The target is the regulatory chain of aspartate carbamoyltransferase from a Candidatus Woesearchaeota archaeon, or possibly one domain of that chain. The binder is a 126-residue nanobody. All structures and binding outcomes below come from computation, and none has been measured.

Target sequence: MKKPLVGEIGFGTVIDHIPCTATFKVLQLLGPQDDLVVVGNHFSSMKIGKKGIIKIANKILTEKELSKIAVLAPKATVNVINNGKVQQKYKITIPPQFKNVIKCINPNCISNHENSGTLFCVISANPLRVKCNYCEIVIDKEEIQLQ

Starting nanobody: QVQLVESGGGLVQPGGSLRLSCAASGSTFELVLSGWYRQAPGKQRELVAHIFDDGGTNYADSVKGRFTISRDNAKNTVYLQMNSLKPEDTAVYYCNEQRHERDSDGWLIFDGYESWGQGTQVTVSS

Structure prediction before any mutation:
């Protein structure tokens, strides 16, 4: 039996195949958790060379959380663990649009002055480029501010 | 677009039973996960039970042995049978569903959505 490199959980979520440079950014994005969180970084990966892993006990990620992860780690995978075994496996994908995930960087956008929320359409997935539905500014990945 | 409607809540004495129902309508993507959560006043919403598309279940420790989640696929309805109810079970109970597509290799694609019901009150009081 192989000794696991990162602690196991009975029920919850494992975010796997995170680029090493993004692991702690993804953790910060998820914020404080009520239960056990295990973070590992710089593991060997056949998919991406080196990877980070985040395990969160007793949690299923929300749609909004998954959308935010897609910006930071678009090739990550998400495993739902039940009874200590992988129950479901998800690929992270860039959705066609982001609702209430991205803040508009245009200070004159109505989304920064009114309680309208934000809506961005994806115009390119790789490299990631998004366009604000209100003011039509185009934002490159490096300028995206998650909210 | 899926709509979820909870029913079956109410006032019950300690030791009593209730059965909650969550009827889904508006068919779309493949059902992956159904669940029940609860939120007591002043507290965060917490998991009660999940049932996966293959029938696997998971329960919060506080309800194991007392609550049973089940699903009737023909009626698009998920149930929570709550037995041996305690005052600590008092909360608004919400049903939740996640639905997603699969790729040709069988991986779930995160392109879907989750749906929440409006909630049904359960009160356990003598």
């Amino acid at each position: 039996m192989k000794k696991p490199l990162v602690g196991e959980i009975g029920f919850g979520t494992v975010i796997d195949h995170i680029p090493c440079t993004a692991t702690f950014k993804v953790l910060q994005l998820l914020g404080p958790q009520d239960d056990l969180v295990v973070v590992g970084n710089h593991f060997s990966s056949m998919k991406i060379g080196k990877k980070g892993i985040i395990k969160i006990a007793n949690k299923i990620l929300t749609e909004k959380e998954l959308s935010k992860i897609a910006v930071l780690a678009p090739k990550a995978t998400v495993n739902v663990i039940n009874n200590g075994k992988v129950q479901q496996k998800y690929k992270i994908t860039i959705p066609p649009q982001f609702k209430n995930v991205i803040k508009c960087i245009n200070p004159n956008c109505i989304s920064n002055h009114e309680n309208s929320g934000t809506l961005f359409c994806v115009i390119s997935a790789n490299p990631l480029r998004v366009k604000c539905n209100y003011c039509e500014i185009v934002i490159d990945k490096e300028e995206i501010q998650l909210q | 677009q899926v709509q979820l409607v909870e029913s079956g809540g109410g006032l019950v004495q300690p030791g009593g039973s209730l059965r909650l129902s969550c009827a889904a309508s508006g068919s779309t993507f493949e059902l992956v996960l159904s669940g029940w959560y609860r939120q007591a006043p002043g507290k965060q919403r917490e998991l009660v039970a999940h049932i996966f598309d293959d029938g696997g279940t998971n329960y919060a420790d506080s309800v194991k042995g007392r609550f049973t989640i089940s699903r009737d696929n023909a009626k698009n309805t998920v149930y929570l049978q709550m037995n041996s109810l305690k005052p600590e079970d008092t909360a608004v109970y919400y049903c939740n569903e996640q639905r997603h597509e699969r790729d040709s290799d069988g991986w779930l694609i995160f392109d879907g959505y989750e749906s929440w019901g409006q909630g049904t009150q359960v009160t356990v009081s003598s």

Residues are numbered sequentially along each chain, not by an antibody scheme. The site on the target includes strand residues F11, V80, N82 and Q87 through T93, loop residues I60 to T62, and helix residues E63 and L66. The nanobody's CDR2 lies over target F11, while CDR3 runs alongside target K89 to T93. Each variant is built from and compared with the current lead, initially the starting nanobody. Substitutions always refer to the binder.

## Variant 1

In F52→L + L108→F + E114→R, CDR2 gives up a ring that touches target F11, V80, N82, Q87 and Q88. In CDR3, L108 lies against target Q88 and Y90, and E114 hydrogen-bonds to the target E63 backbone.

Predicted affinity decreases sharply, and the lead is unchanged. No reliable pose emerges. Lost aromatic surface at 52 or crowding at 108 could be responsible, but the effects cannot be separated.

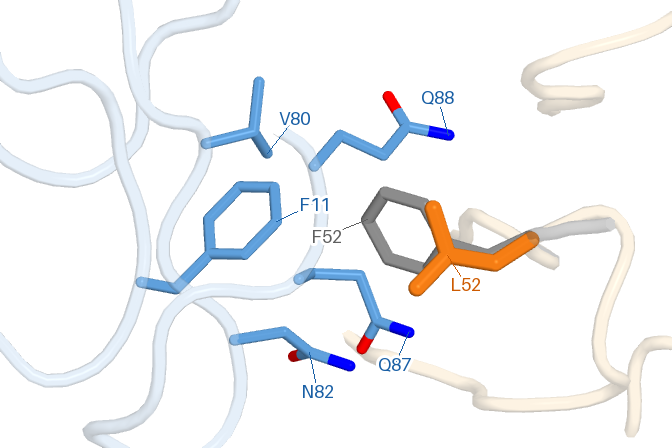
F52→L, laid onto the earlier design's pose near target F11, V80, N82, Q87 and Q88, with the old side chain gray, the new one orange and target residues blue. Dashes in these pictures mark polar contacts in a single prediction; only those that persist from model to model count as bonds in the text.

## Variant 2

V32→I + D111→N alters a CDR1 valine that touches target Q88 and hydrogen-bonds to it through the backbone, and a CDR3 aspartate with no lasting target contact.

Predicted affinity is essentially unchanged, so neither is kept. I32 still touches target Q88 without the hydrogen bond, N111 stays free, and binder F110 gains contact with target Y90. These small shifts may offset each other.

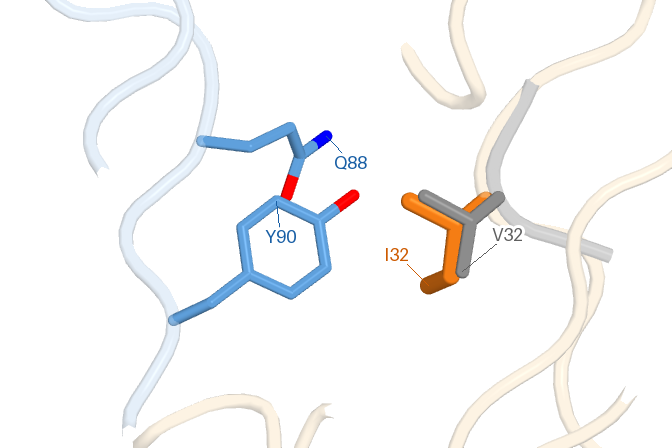
V32→I beside target Q88 and Y90.

## Variant 3

N58→L + L108→D + Y113→F replaces a CDR2 contact with target F11, the leucine against target Q88 and Y90, and a CDR3 tyrosine that grazes target E63.

The set is predicted to weaken binding greatly and is dropped. The complex cannot be placed with confidence. Burying a carboxylate in the largely nonpolar surroundings of position 108 is a plausible cost, although the other substitutions may contribute.

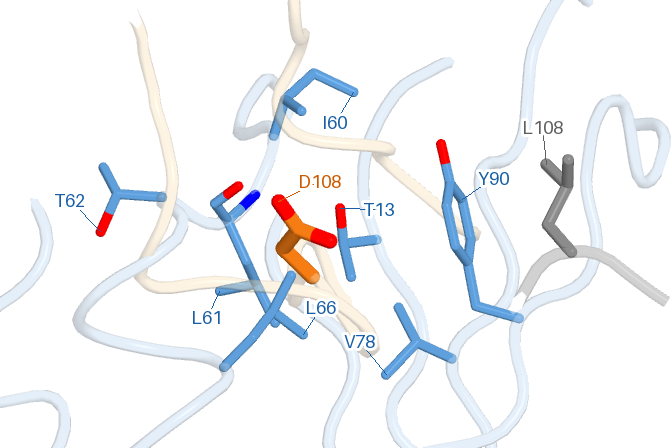
L108→D, laid onto the earlier design's pose among target I60, L61, L66, V78 and Y90.

## Variant 4

L31→I + V32→L + D111→N changes two neighbors in CDR1 and one residue in CDR3. Only V32 has a steady partner, target Q88.

Predicted affinity increases, and this variant becomes the current lead. L32 touches target Q88, I31 makes no steady contact, and N111 brushes target T93 to P96. Elsewhere, binder Q98 gains a hydrogen bond to the target L61 backbone, F110 reaches target Y90 and E114 reaches target T62, while W107 and L108 lose some packing. D111→N brings no gain in variant 2, so the CDR1 substitutions may help by letting the loops settle differently.

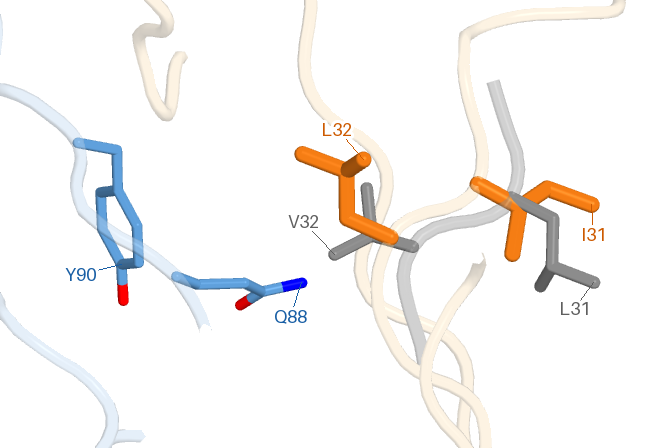
V32→L and L31→I, with target Q88 and Y90.

## Variant 5

D53→S + H100→A removes a CDR2 charge with no steady partner and a CDR3 ring that rests against target Y90.

The computed affinity holds about level, and the lead stays. S53 grazes target Q88, while A100 loses contact with the target. The histidine apparently contributes little, unless the serine compensates.

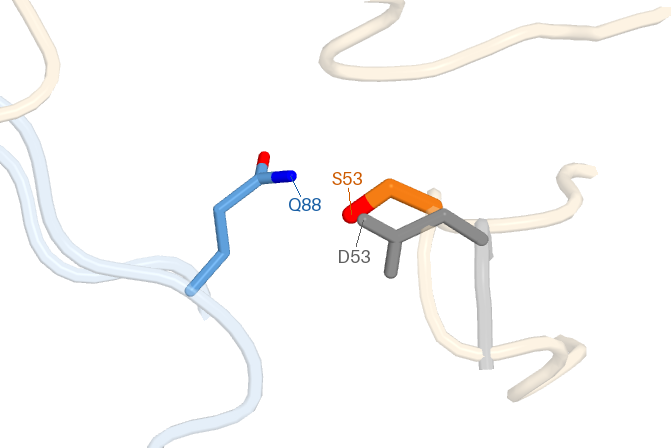
D53→S near target Q88.

## Variant 6

W107→D + E114→Q makes two changes in CDR3. W107 lies against target K89 and K91. E114 touches target T62 and hydrogen-bonds to the target E63 backbone, close to that residue's like charge.

A large decrease in predicted affinity rules the pair out. D107 forms a salt bridge with target K91 but leaves K89, and Q114 shifts its hydrogen bond to the target L61 backbone. Better charge matching seems not to make up for losing the indole's broad contact with the lysines, the E63 hydrogen bond, or both.

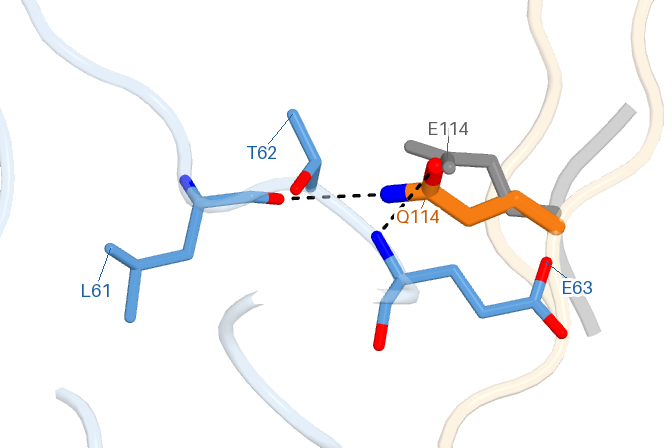
E114→Q with target L61, T62 and E63.

## Variant 7

H50→M + F52→H exchanges two CDR2 rings. H50 contacts target F11 and I60, and F52 covers target F11, V80, N82 and Q87.

Binding is predicted to weaken markedly, and both are discarded. The modelled arrangement is too uncertain to read contacts from. The hydrophobic patch at target F11 and V80 may be poorly served by a smaller, more polar ring at 52 and a flexible chain at 50.

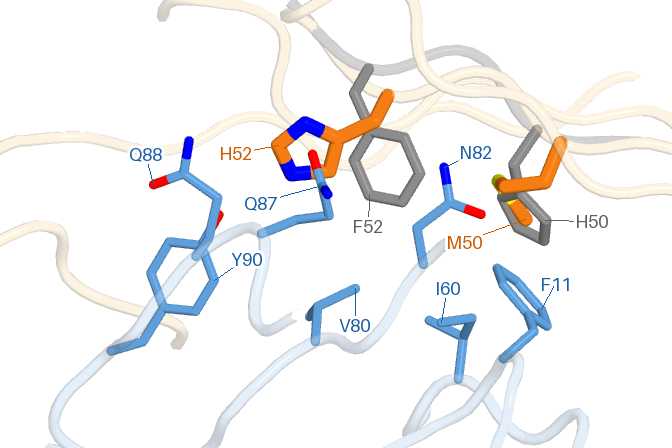
F52→H and H50→M near target F11, I60, V80, N82 and Q87.

## Variant 8

L33→T + G56→L + N111→Q spans all three CDRs. L33 lies against target I60, G56 is marginally in contact with target N82, and N111 skims target T93 to P96.

Predicted affinity decreases, leaving the lead in place. T33 trades target I60 for a hydrogen bond to Q88, L56 makes only glancing contact, and Q111 hydrogen-bonds to target L66 and T93. However, binder T57 loses its backbone hydrogen bond to target N82, as does F110 to target K91. The new polar contacts probably do not repay the lost packing and backbone pairing.

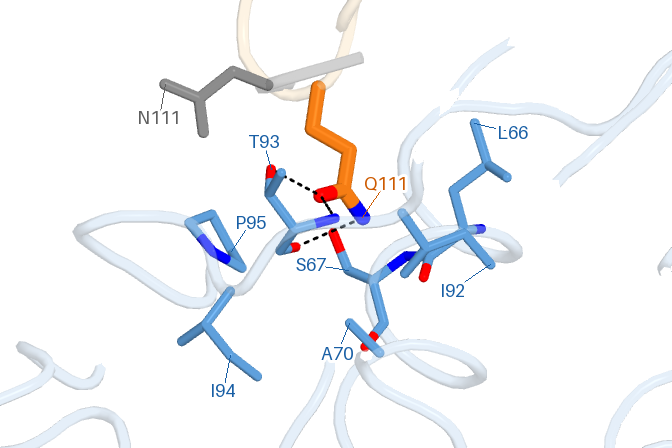
N111→Q near target L66 and T93.

## Variant 9

N58→I + F110→Y changes the asparagine beside target F11 and the CDR3 ring that contacts target E63, L66 and Y90. The backbone of F110 hydrogen-bonds to target K91 and T93.

Here predicted affinity falls steeply, and the pair is set aside. Y110 keeps the same contacts. I58 touches target F11 and N82, while binder F52 loses both. The branched side chain may displace F52, though an unfavorably buried hydroxyl at 110 is also possible.

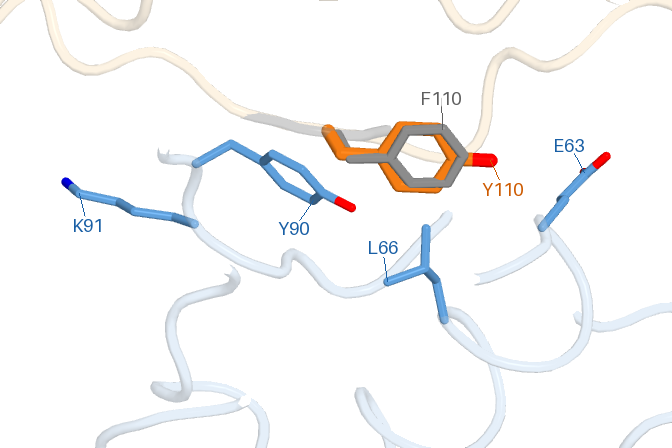
F110→Y among target E63, L66, Y90 and K91.

## Variant 10

L32→F + H100→F + I109→V replaces residues that touch target Q88, target Y90, and target K91 and T93, respectively.

The combination is predicted to strengthen binding, and all three pass into the new lead. F100 spans target Q88 and Y90, F32 makes a backbone hydrogen bond to Q88, and V109 keeps only the T93 contact. Wider nonpolar coverage from position 100 is a reasonable explanation, but this variant does not isolate it.

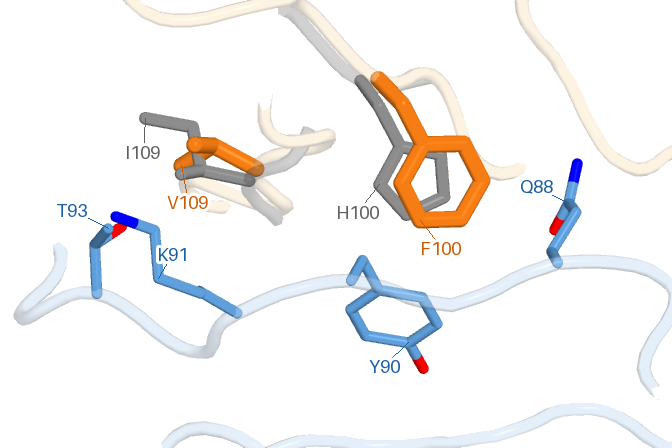
I109→V and H100→F along target Q88, Y90, K91 and T93.

## Variant 11

F32→T + N58→H + F110→H puts polar residues at the contacts with target Q88, target F11, and target E63, L66 and Y90.

Predicted affinity barely moves, so the lead is retained. T32 only grazes target Q88. H58 stays against target F11, which binder H50 leaves. H110 loses target E63 but preserves the L66 and Y90 contacts and the backbone bonds. A flat ring thus appears sufficient at 110, and a large side chain seems unnecessary at 32.

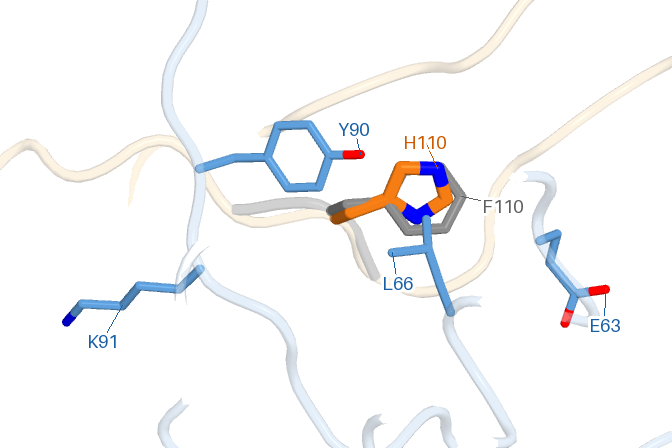
F110→H with target E63, L66, Y90 and K91.

## Variant 12

F32→L + F52→M + G112→L alters the residue whose backbone bonds to target Q88, the CDR2 ring over target F11 and V80, and a CDR3 glycine just reaching target E63.

The result is a large drop in predicted affinity, and nothing is carried forward. No dependable binding mode is found. Leucine at 32 is tolerated in an earlier lead, which points to the missing ring at 52 or to lost glycine flexibility at 112.

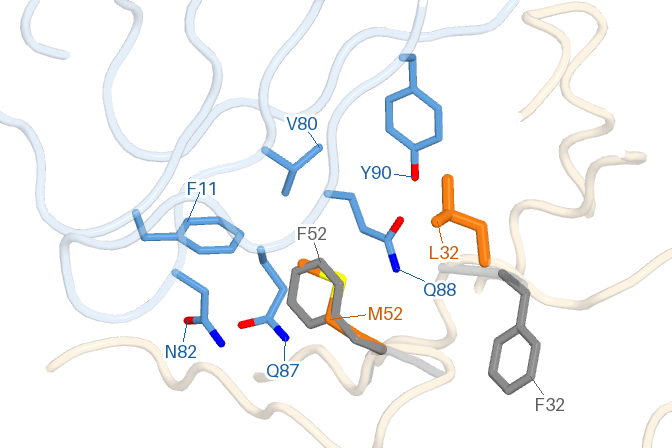
F52→M and F32→L near target F11, V80, Q87, Q88 and Y90.

## Variant 13

In F32→N + F100→Q + N111→F, amides replace two rings that meet target Q88, with F100 also touching target Y90. A ring replaces the amide lightly touching target T93 and P96.

These substitutions are predicted to weaken binding and are not adopted. N32 retains the backbone hydrogen bond, but Q100 touches only target Y90. F111 rests against target T93, while binder F110 loses its hydrogen bond there. Either loss could outweigh the added packing.

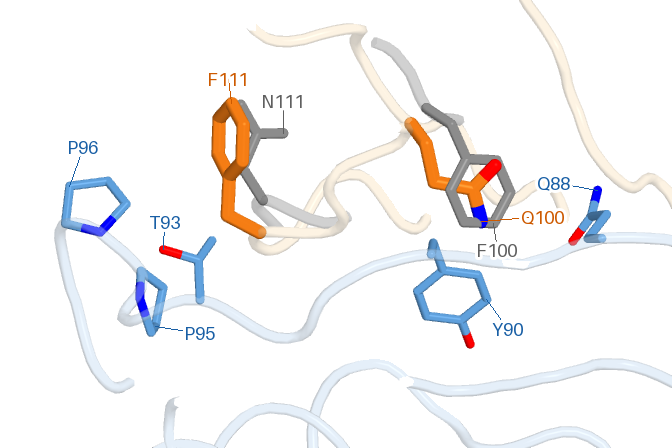
F100→Q and N111→F with target Q88, Y90, T93, P95 and P96.

## Variant 14

F32→L + N111→Y again changes the residue bonded to target Q88 and the asparagine at the edge of target T93 and P96.

Predicted affinity increases, making this the current lead. Y111 lies against target T93, L32 only skims target Q88, and binder E114 no longer sits close to the charge of target E63. Added packing and reduced repulsion may both help. Unlike in variant 13, the ring at 111 arrives with F100 and the F110 hydrogen bonds intact.

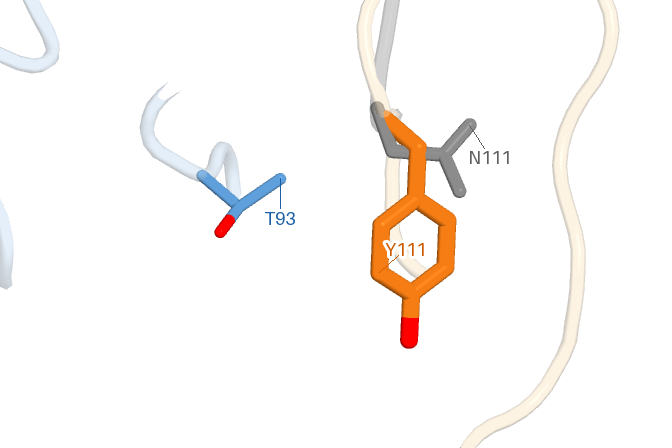
N111→Y beside target T93.

## Variant 15

S34→A + D53→S changes a CDR1 residue and a CDR2 residue, neither in regular contact with the target.

The pair lowers predicted affinity and is not retained. Neither new residue gains a steady contact, but binder L108 loses target Q88, and E114 again approaches the like charge of target E63. The effect is presumably indirect, perhaps through the positioning of the loops.

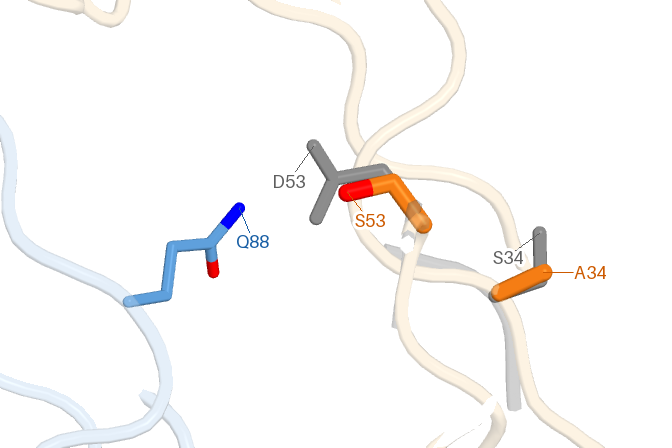
D53→S and S34→A, with target Q88.

## Variant 16

D53→S + F100→A + Y111→N replaces the noncontacting aspartate, the ring across target Q88 and Y90, and the ring against target T93.

Binding is predicted to weaken, so the lead stands. A100 loses the target, N111 and S53 make only light contacts, and binder L108 leaves target Q88. Binder L32 gains contact with target Q88 and Y90, apparently without making up the difference. The result is consistent with useful packing by the two rings, although D53→S may share the cost.

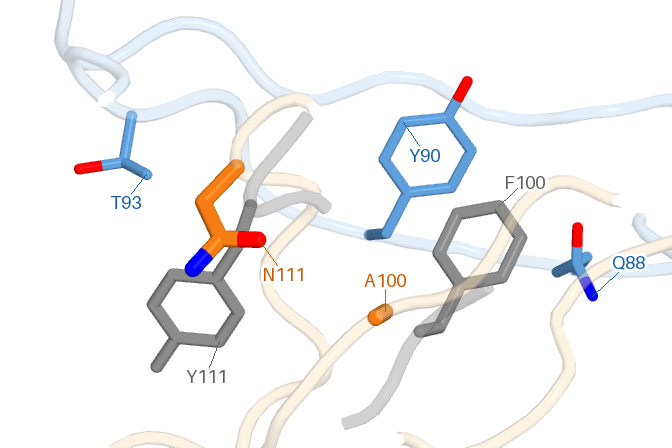
Y111→N and F100→A with target Q88, Y90 and T93.

## The resulting design

Variant 14 is the best design overall, with a confidently modelled interface and much higher predicted affinity than the start. Its net substitutions are L31→I + V32→L + H100→F + I109→V + D111→Y.

Final nanobody: QVQLVESGGGLVQPGGSLRLSCAASGSTFEILLSGWYRQAPGKQRELVAHIFDDGGTNYADSVKGRFTISRDNAKNTVYLQMNSLKPEDTAVYYCNEQRFERDSDGWLVFYGYESWGQGTQVTVSS

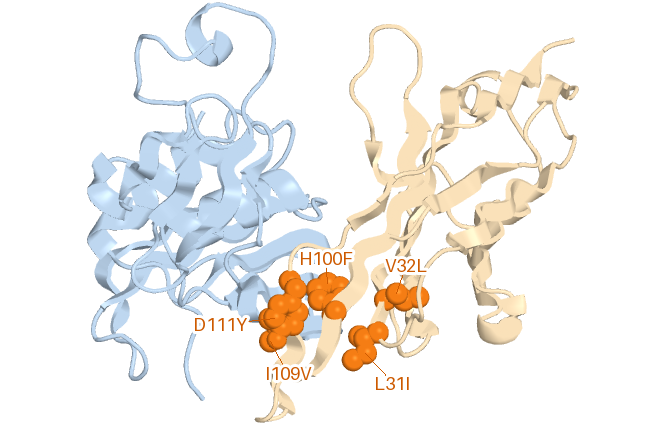
The whole final complex, with the target pale blue, the binder pale orange and side chains that differ from the start as orange spheres.

## What the predictions favor

The predictions favor close packing over target F11, I60 and V80, supplied by binder L33, L47, H50 and F52. Phenylalanine appears best at 52, since every variant replacing it fares far worse. Around it, binder D54 hydrogen-bonds to target Q87 and the T57 backbone to target N82. Position 58 accepts asparagine or histidine, whereas leucine and isoleucine occur only with large predicted losses.

In CDR3, the favored arrangement pairs the backbone at 108 and 110 with target K91 and T93. It places leucine at 108, phenylalanine or histidine at 110, and tryptophan at 107 against the target lysines. Phenylalanine at 100 across target Q88 and Y90 and tyrosine at 111 against target T93 each accompany a predicted gain. Binder D103 provides a salt bridge to target K91, and Q98 and E114 hydrogen-bond to the target backbone at L61 and E63. Position 32 tolerates varied side chains.

The predictions argue against putting aspartate at 107 or 108, trading packing or backbone pairing for extra side-chain polar contacts, and assuming that noncontacting residues are free to change. Because every variant combines substitutions, these preferences for individual positions remain inferences.